Mutating a minibinder against pyridoxamine 5'-phosphate oxidase

The target is a bacterial protein annotated as pyridoxamine 5'-phosphate oxidase, or possibly one domain of it. Its site combines strand, helix and loop residues, with aromatic rings and prolines among polar groups.

Target sequence: MKIPESVKNLIATAPLAHLTTLNPDGSPQVTVVWVGIEKDEFVCGHMSAYQKVKNIRKDSRVVLSMLGQGKNALGLQEYLVVYGKAYLTEGGAADLLQRLAHVYLGADVEFPPESVRNQSGFITHIVPERFTGNGDWK

Starting binder, 86 residues: QLHYDFSDVTLSPGIVEAIREGIRVAEAIREDGDAEASGFSKSEAKSILVFVLMDLNDLGVNVGKLSIKEIIEVLRRVIEASERNQ

Predicted complex (target, then binder):
Amino acid sequence: MKIPESVKNLIATAPLAHLTTLNPDGSPQVTVVWVGIEKDEFVCGHMSAYQKVKNIRKDSRVVLSMLGQGKNALGLQEYLVVYGKAYLTEGGAADLLQRLAHVYLGADVEFPPESVRNQSGFITHIVPERFTGNGDWK
Amino acid sequence: QLHYDFSDVTLSPGIVEAIREGIRVAEAIREDGDAEASGFSKSEAKSILVFVLMDLNDLGVNVGKLSIKEIIEVLRRVIEASERNQ
């Protein structure tokens, strides 16, 4: 599914996003992530295989949500909800995190810390299937 | 209140080092009011703390309810748990 320009513009503002994955018992796990875009996929970098990585390996269904920058015409806070399927790739996580750190933290920040930069890490790729929420996300 | 379960945590040596660096930065802030007292630059200290706090959040720690002293204690527990699981 193609990512709308309005969604790309929102991502460029460095919104903290909530990533929901499914635990083995079907319960939700929610973590806060930095999110980028590569082609028509959302991307997140991880230096460790914590529970969300294990969850995605077993069940690819994910939800990504974040607040928008403003309010709609009725004065209600804008927000984006993305339903999609996630898959993992190994490697490139340190480079992705550095690019995201320039957006989220600032242009002069080196990230992640040097002690972990040589690790391959993981990239979560989220293929969007549906955009919803409050805002012009089409 | 500080009863977090880290029994399944196993960390790479690089992540353990980043957590130890985070403890040093947090101690510098608590004792001297200045992250640079850790020996890291302001930019380096920020990067270390952001990384470490993101990791704690991924482990389910509610960092917003913790004092600096409690954050240091939790970080030490994470390292200890990882070492037991080796």
């Amino acid at each position: 599914m193609k990512i709308p320009e309005s969604v790309k513009n929102l991502i460029a503002t460095a919104p903290l996003a909530h990533l929901t994955t499914l635990n083995p018992d079907g319960s939700p796990q929610v973590t806060v992530v930095w999110v980028g875009i590569e082609k028509d996929e959302f991307v997140c970098g991880h230096m460790s295989a914590y529970q969300k990585v294990k969850n995605i390996r077993k069940d690819s269904r994910v939800v990504l949500s974040m607040l928008g920058q403003g309010k709609n015409a009725l004065g209600l806070q804008e927000y984006l909800v993305v339903y999609g399927k996630a898959y993992l790739t190994e490697g490139g996580a340190a480079d992705l995190l550095q690019r995201l750190a320039h957006v989220y933290l600032g242009a002069d920040v080196e990230f992640p810390p040097e002690s972990v930069r040589n690790q391959s890490g993981f990239i979560t790729h989220i293929v969007p299937e549906r955009f919803t929420g409050n805002g012009d996300w089409k | 209140q500080l009863h977090y379960d880290f029994s399944d945590v196993t960390l790479s040596p690089g992540i353990v080092e980043a957590i130890r660096e985070g403890i040093r930065v947090a101690e510098a802030i608590r004792e001297d009011g200045d992250a640079e007292a850790s020996g890291f630059s302001k930019s380096e200290a920020k990067s270390i703390l952001v990384f470490v706090l993101m990791d704690l959040n991924d482990l389910g720690v509610n960092v917003g309810k913790l004092s600096i002293k409690e954050i240091i204690e939790v970080l030490r527990r994470v390292i200890e748990a990882s070492e037991r699981n080796q």

Every structure and outcome here is a computed prediction, not a laboratory finding. Mutations are always in the binder, and the partners they touch belong to the target. Each mutant is made from, and compared with, the best design so far.

1. Problem: Glu21, in the binder's first helix, grazes Pro113 and Ser115. E21R: keep or toss? Solution: Either; predicted binding is about the same, and the starting design stays. Arg21 forms a salt bridge with Glu114, but binder Ala18 loses Pro113, perhaps cancelling the gain.

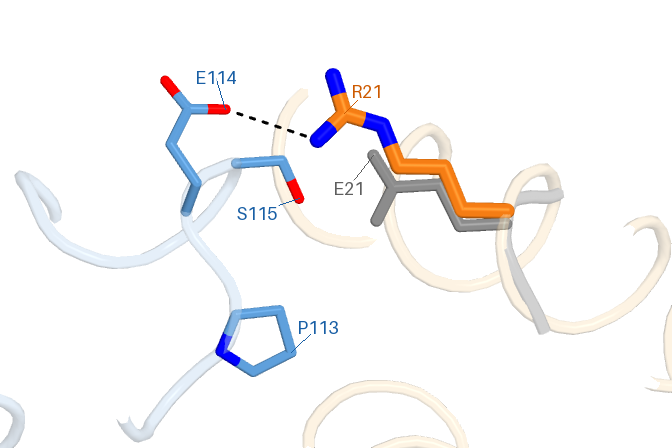
E21R near target Pro113, Glu114 and Ser115, with the old side chain gray, the new one orange and target residues blue. Here and below, any dashes link polar atoms that lie close in one sampled model; some don't hold up in repeat predictions, and the text doesn't count them.

2. Problem: Ala18, also in the first helix, rests on Pro113 and hydrogen-bonds through its backbone to Ser115. Does A18I make a better or worse binder? Solution: A worse one, by prediction. Ile18 touches Pro113 and Val116 but lacks the hydrogen bond, suggesting that its bulk disturbs a close fit.

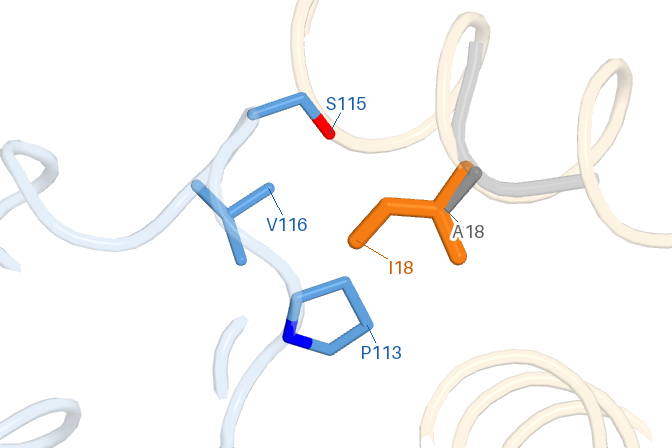
A18I with target Pro113, Ser115 and Val116.

3. Problem: Gly14's backbone bonds to Ser115. In the second helix, Ser47 hydrogen-bonds to Glu110's backbone, and Phe51 nestles among Met47, Phe111, Pro112, Pro113 and Val116. With G14E, S47L and F51I, which way would binding move? Solution: Sharply downward, the prediction says. No reliable placement of the binder emerges, so contacts cannot single out a cause.

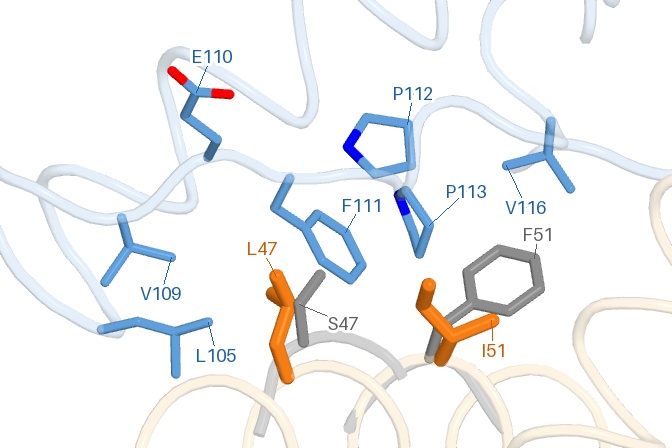
F51I and S47L with target Glu110, Phe111, Pro112 and Pro113.

4. Problem: Gly14 bonds to Ser115, while Glu21 skims Pro113 and Ser115. Are G14N and E21L harmful or helpful? Solution: Harmful, as modelled. Asn14 adds contacts with Ser115, Val116 and Gln119, but Leu21 finds no lasting partner, and binder Ala18 loses Pro113 and Ser115. A side chain at 14 may displace the helix.

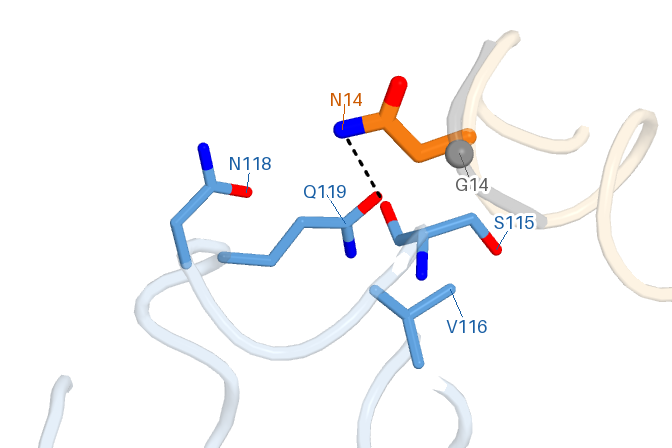
G14N with target Ser115, Val116 and Gln119.

5. Problem: Lys46 brushes Leu105, Ser47 bonds to Glu110, and Phe51 occupies its hydrophobic patch. K46E, S47A and F51L: keep or toss? Solution: Toss; predicted binding worsens. Glu46 has no stable contact, Ala47 cannot make serine's hydrogen bond, and Leu51 misses Met47 and Pro112. Binder Ala18 also loses its partners. These losses probably outweigh gains nearby, though the blame cannot be divided.

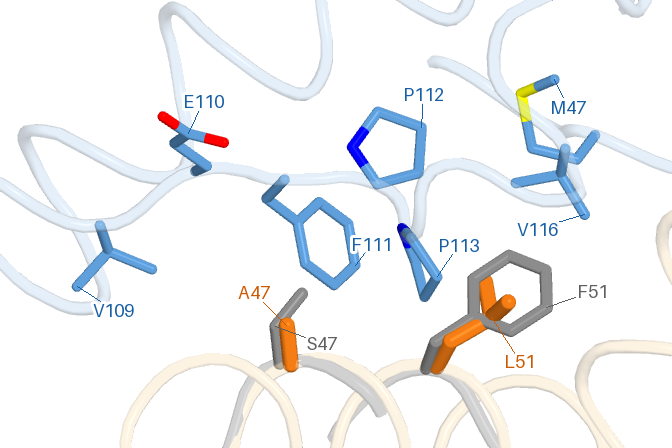
F51L and S47A with target Met47, Glu110, Phe111 and Pro113.

6. Problem: Asp55, in the second helix, lies against Tyr50 and hydrogen-bonds to it. Is the binder better or worse with D55V? Solution: Better, by prediction, and this becomes the best design so far. Val55 hardly reaches Tyr50, but binder Met54 gains Phe111 and binder Asn57 bonds to Val32's backbone. Shedding a charge that is costly to shield from water may help the helix settle.

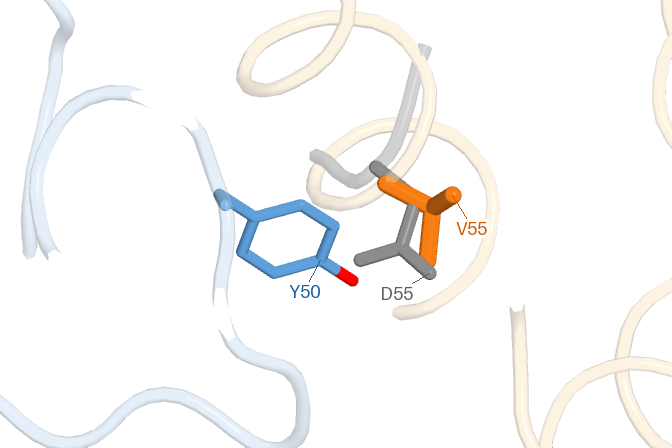
D55V with target Tyr50.

7. Problem: Ser47 bonds to Glu110's backbone, and Leu59 leans on Tyr50. Where would S47D and L59E send binding? Solution: Far downward, most likely. Both new residues make only glancing contacts, and binder Ile48 loses Pro113. A carboxylate plausibly suits neither the greasy surroundings of Leu105, Val109 and Phe111 nor the acidic Glu110.

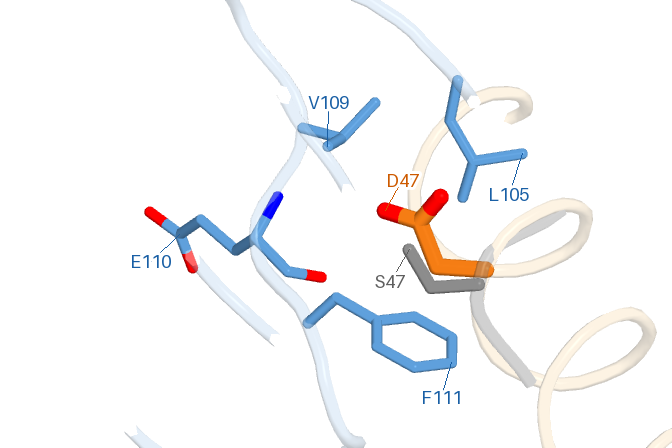
S47D with target Leu105, Val109, Glu110 and Phe111.

8. Problem: Asn57 bonds to Val32's backbone, while the binder's loop residues Gln1 and Gly60 have no regular partners. Are Q1S, N57D and G60Q harmful or helpful? Solution: Helpful, in the prediction, and all are carried forward. Asp57 retains the bond and adds Thr31, Gln60 reaches Gln29, and Ser1 stays free. Broader coverage of the target's strand may outweigh binder Leu59 leaving Tyr50, but no mutation is tested alone.

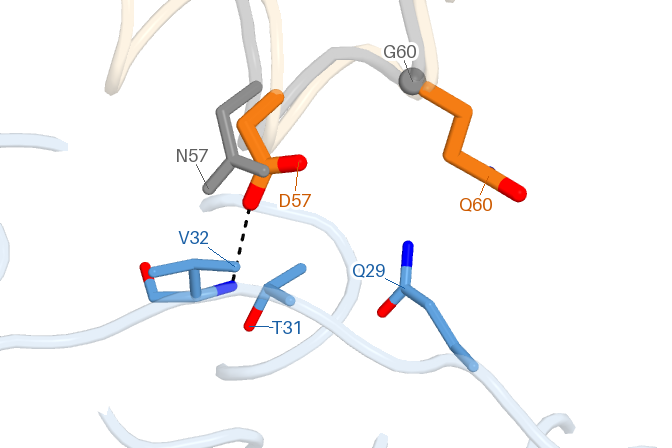
N57D and G60Q with target Gln29, Thr31 and Val32.

9. Problem: Ala18 meets Pro113 and Ser115, and Val55 grazes Tyr50. A18E and V55R: keep or toss? Solution: Toss; computed binding worsens. Glu18 hydrogen-bonds to Ser115 and Arg55 to Tyr50, yet binder Gly14 loses Ser115 and binder Ile15 loses Met47 and Val116. The new bonds seem to come at the expense of the first helix's fit.

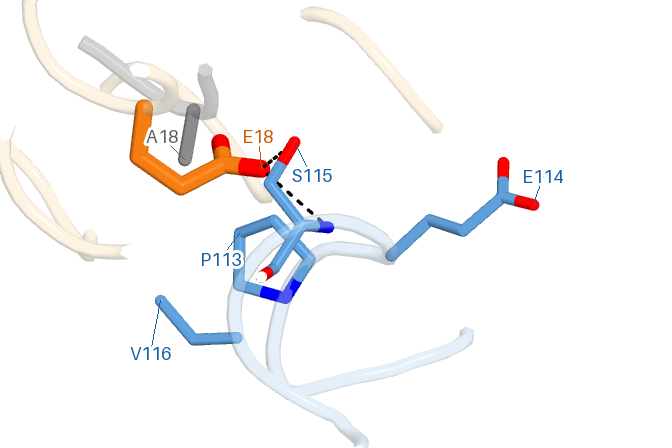
A18E with target Pro113, Ser115 and Val116.

10. Problem: Ala26, in the first helix, has no lasting target contact, and Lys46 just brushes Leu105. Do A26L and K46L make a better or worse binder? Solution: A better one, as modelled, and both are kept. Neither leucine touches the target consistently, so the contacts do not explain the gain. They might stabilize the binder's own helices.

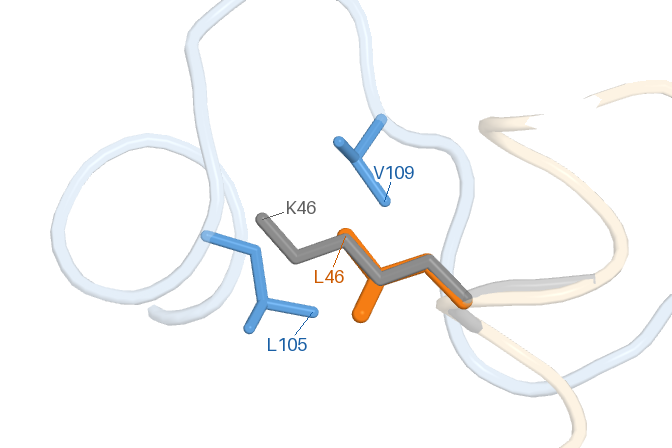
K46L with target Leu105 and Val109.

11. Problem: Met54, in the second helix, lies against Trp34 and Phe111. If the best design so far acquires M54R, which way would binding move? Solution: Downward, most likely. Arg54 only skims Val32, Val33 and Trp34. Flexible, nonpolar methionine presumably suits this aromatic surface better than a charged group does.

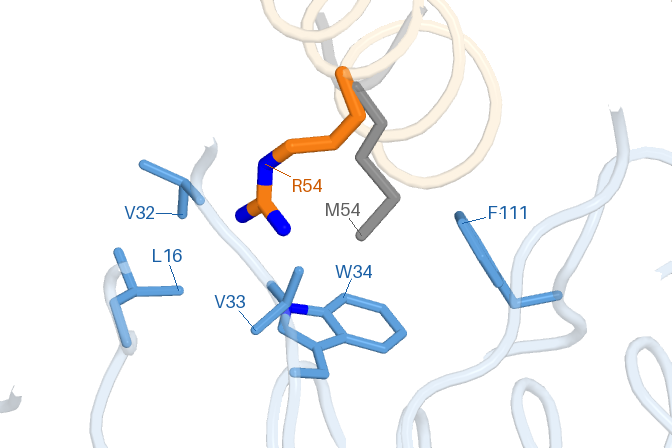
M54R with target Val32, Trp34 and Phe111.

12. Problem: Ser47 bonds to Glu110, and Phe51 spans the patch from Met47 to Val116. Are S47A and F51N harmful or helpful? Solution: Harmful, by prediction. Ala47 trades its bond for contact with Phe111, and Asn51 retains only Phe111 and Pro113. Binder Leu11 and Ser12 gain contacts, but binder Asp58 loses its salt bridge with Lys52. A small polar residue probably fills the ring's place poorly.

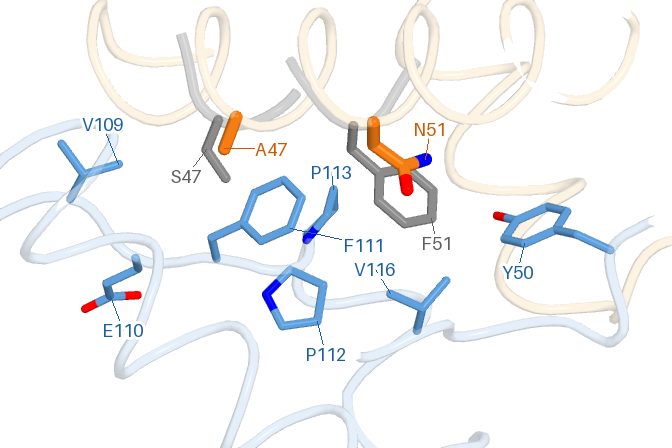
F51N and S47A with target Glu110, Phe111, Pro113 and Val116.

13. Problem: Leu46 has no regular partner, and Ser47 bonds to Glu110. L46N and S47Y: keep or toss? Solution: Toss; predicted binding worsens. Asn46 stays free, while Tyr47 swaps the hydrogen bond for contact with Leu105 and Val109. Binder Ile48 loses Pro113 and binder Asp57 loses Thr31, hinting that the large ring shifts the helix.

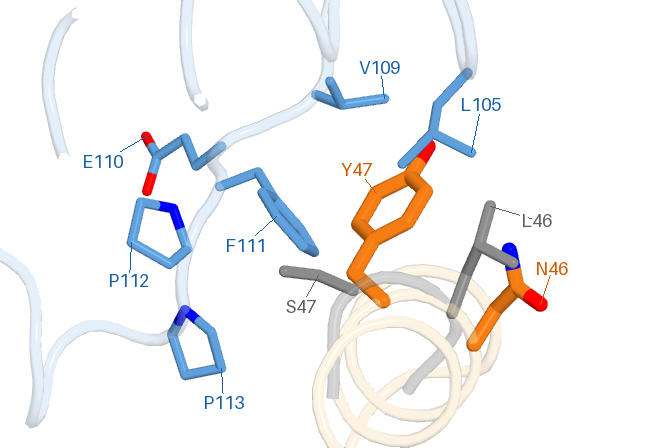
S47Y and L46N with target Leu105, Val109 and Glu110.

14. Problem: Leu11, in a loop, grazes Ser48 and Tyr50; Glu17 touches Ser115; Met54 meets Trp34 and Phe111. Is the binder better or worse with L11M, E17K and M54P? Solution: Much worse, as computed. Lys17 still touches Ser115, but Met11 and Pro54 have no stable partners, and binder Asp58 loses Lys52. Proline, which disrupts helices, is the likeliest cause, though it is not tested alone.

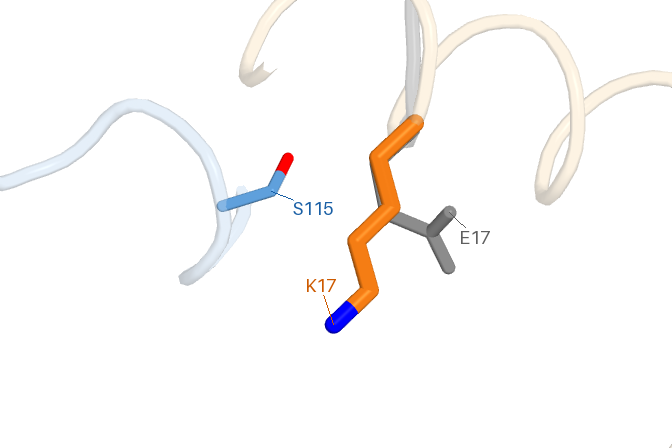
E17K with target Ser115.

15. Problem: Asp32, in the first helix, has no lasting target contact. Where would D32H move binding? Solution: Probably nowhere; the prediction stays about flat, and the mutation is not adopted. His32 also sits away from the target, which likely explains the indifference.

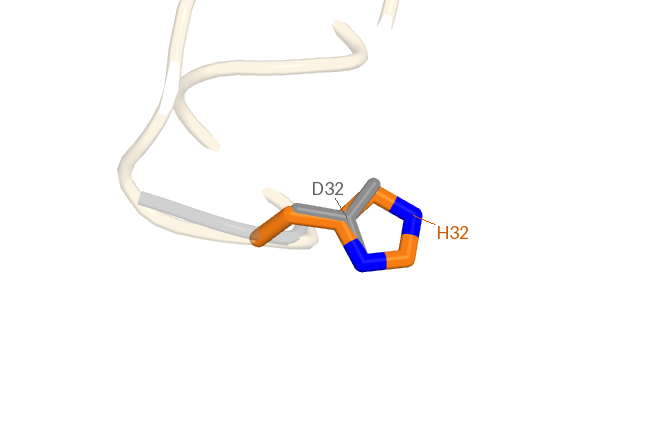
D32H, with no target residue near enough to draw.

16. Problem: Leu11 grazes Ser48 and Tyr50, Glu21 skims Pro113 and Ser115, and Asp57 engages Thr31 and Val32. Are L11S, E21R and D57E harmful or helpful? Solution: Harmful, in the prediction. Glu57 keeps both partners, Arg21 pairs with Glu114, and binder Asp8 gains contacts, but Ser11 comes away and binder Ala18 loses Pro113. E21R alone was neutral in the starting design, so suspicion falls on the other two.

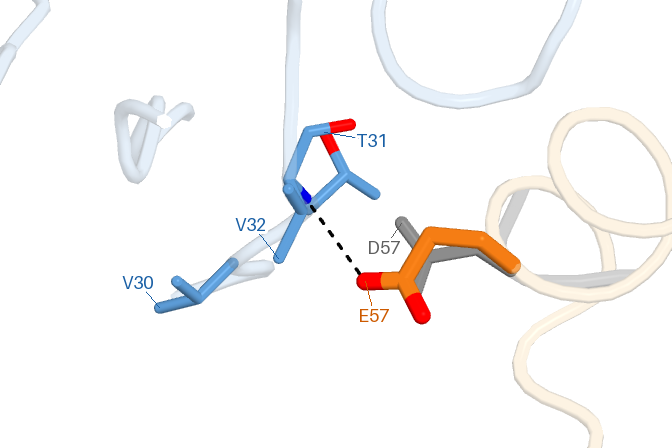
D57E with target Val30, Thr31 and Val32.

17. Problem: Gly14 bonds through its backbone to Ser115. G14L: keep or toss? Solution: Toss; modelled binding worsens. Leu14 touches Val116 but loses the bond, and although binder Glu21 now bonds to Ser115, binder Ala18 loses Pro113 and binder Gln60 loses Gln29. As with asparagine, a side chain here appears to spoil the close approach that glycine allows.

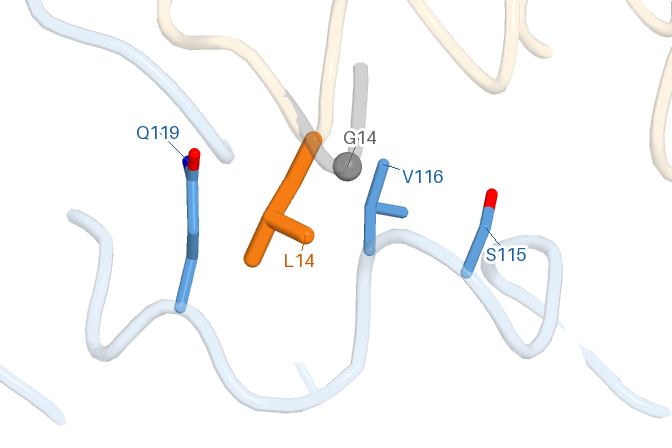
G14L with target Ser115, Val116 and Gln119.

18. Problem: Glu17 touches Ser115, Ser47 bonds to Glu110, and Phe51 covers its hydrophobic patch. Do E17I, S47F and F51A make a better or worse binder? Solution: A far worse one, by prediction, with no dependable bound arrangement to inspect. Crowding position 47 while hollowing out 51 is a plausible but unproven cause.

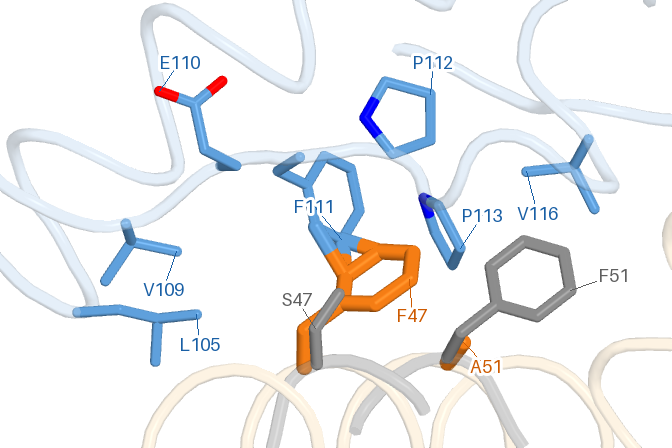
S47F and F51A with target Glu110, Phe111, Pro112 and Pro113.

The best design overall is mutant 10, carrying Q1S, A26L, K46L, D55V, N57D and G60Q. It is predicted to bind far better than the start, with a confidently modelled interface.

Final sequence: SLHYDFSDVTLSPGIVEAIREGIRVLEAIREDGDAEASGFSKSEALSILVFVLMVLDDLQVNVGKLSIKEIIEVLRRVIEASERNQ

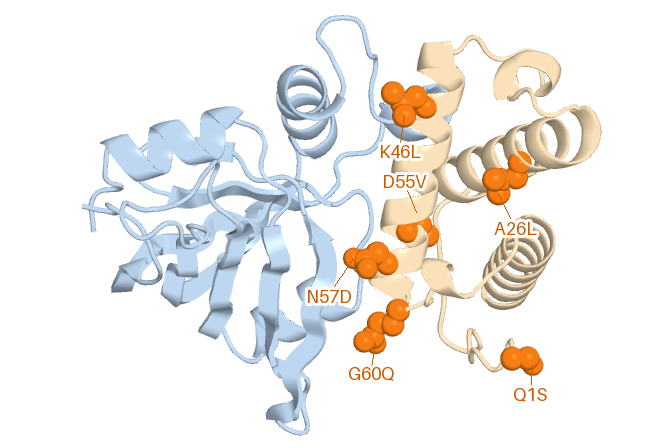
The final complex, with the target pale blue, the binder pale orange and side chains that differ from the start as orange spheres.

The predictions favor a nonpolar core on the binder's second helix: Phe51 against target Met47, Phe111, Pro112, Pro113 and Val116, flanked by binder Ile48, Val50 and Met54, the last two covering target Trp34 and Phe111. Beside this core they favor a small hydrogen-bonding serine at binder position 47. Every mutant replacing Ser47 or Phe51 fares worse, though always with other mutations present. On the first helix, they favor small residues, Gly14 and Ala18, against target Ser115 and Pro113.

At the edges, the predictions prefer valine to aspartate at binder position 55, and retain binder Asp58 paired with target Lys52. Binder Asp57 and Gln60 along target Gln29 to Val32, and the leucines at 26 and 46, are supported only in combination. The changes to avoid are bulk at 14 or 18, charge or proline at 54, and new polar contacts gained at the cost of existing close packing.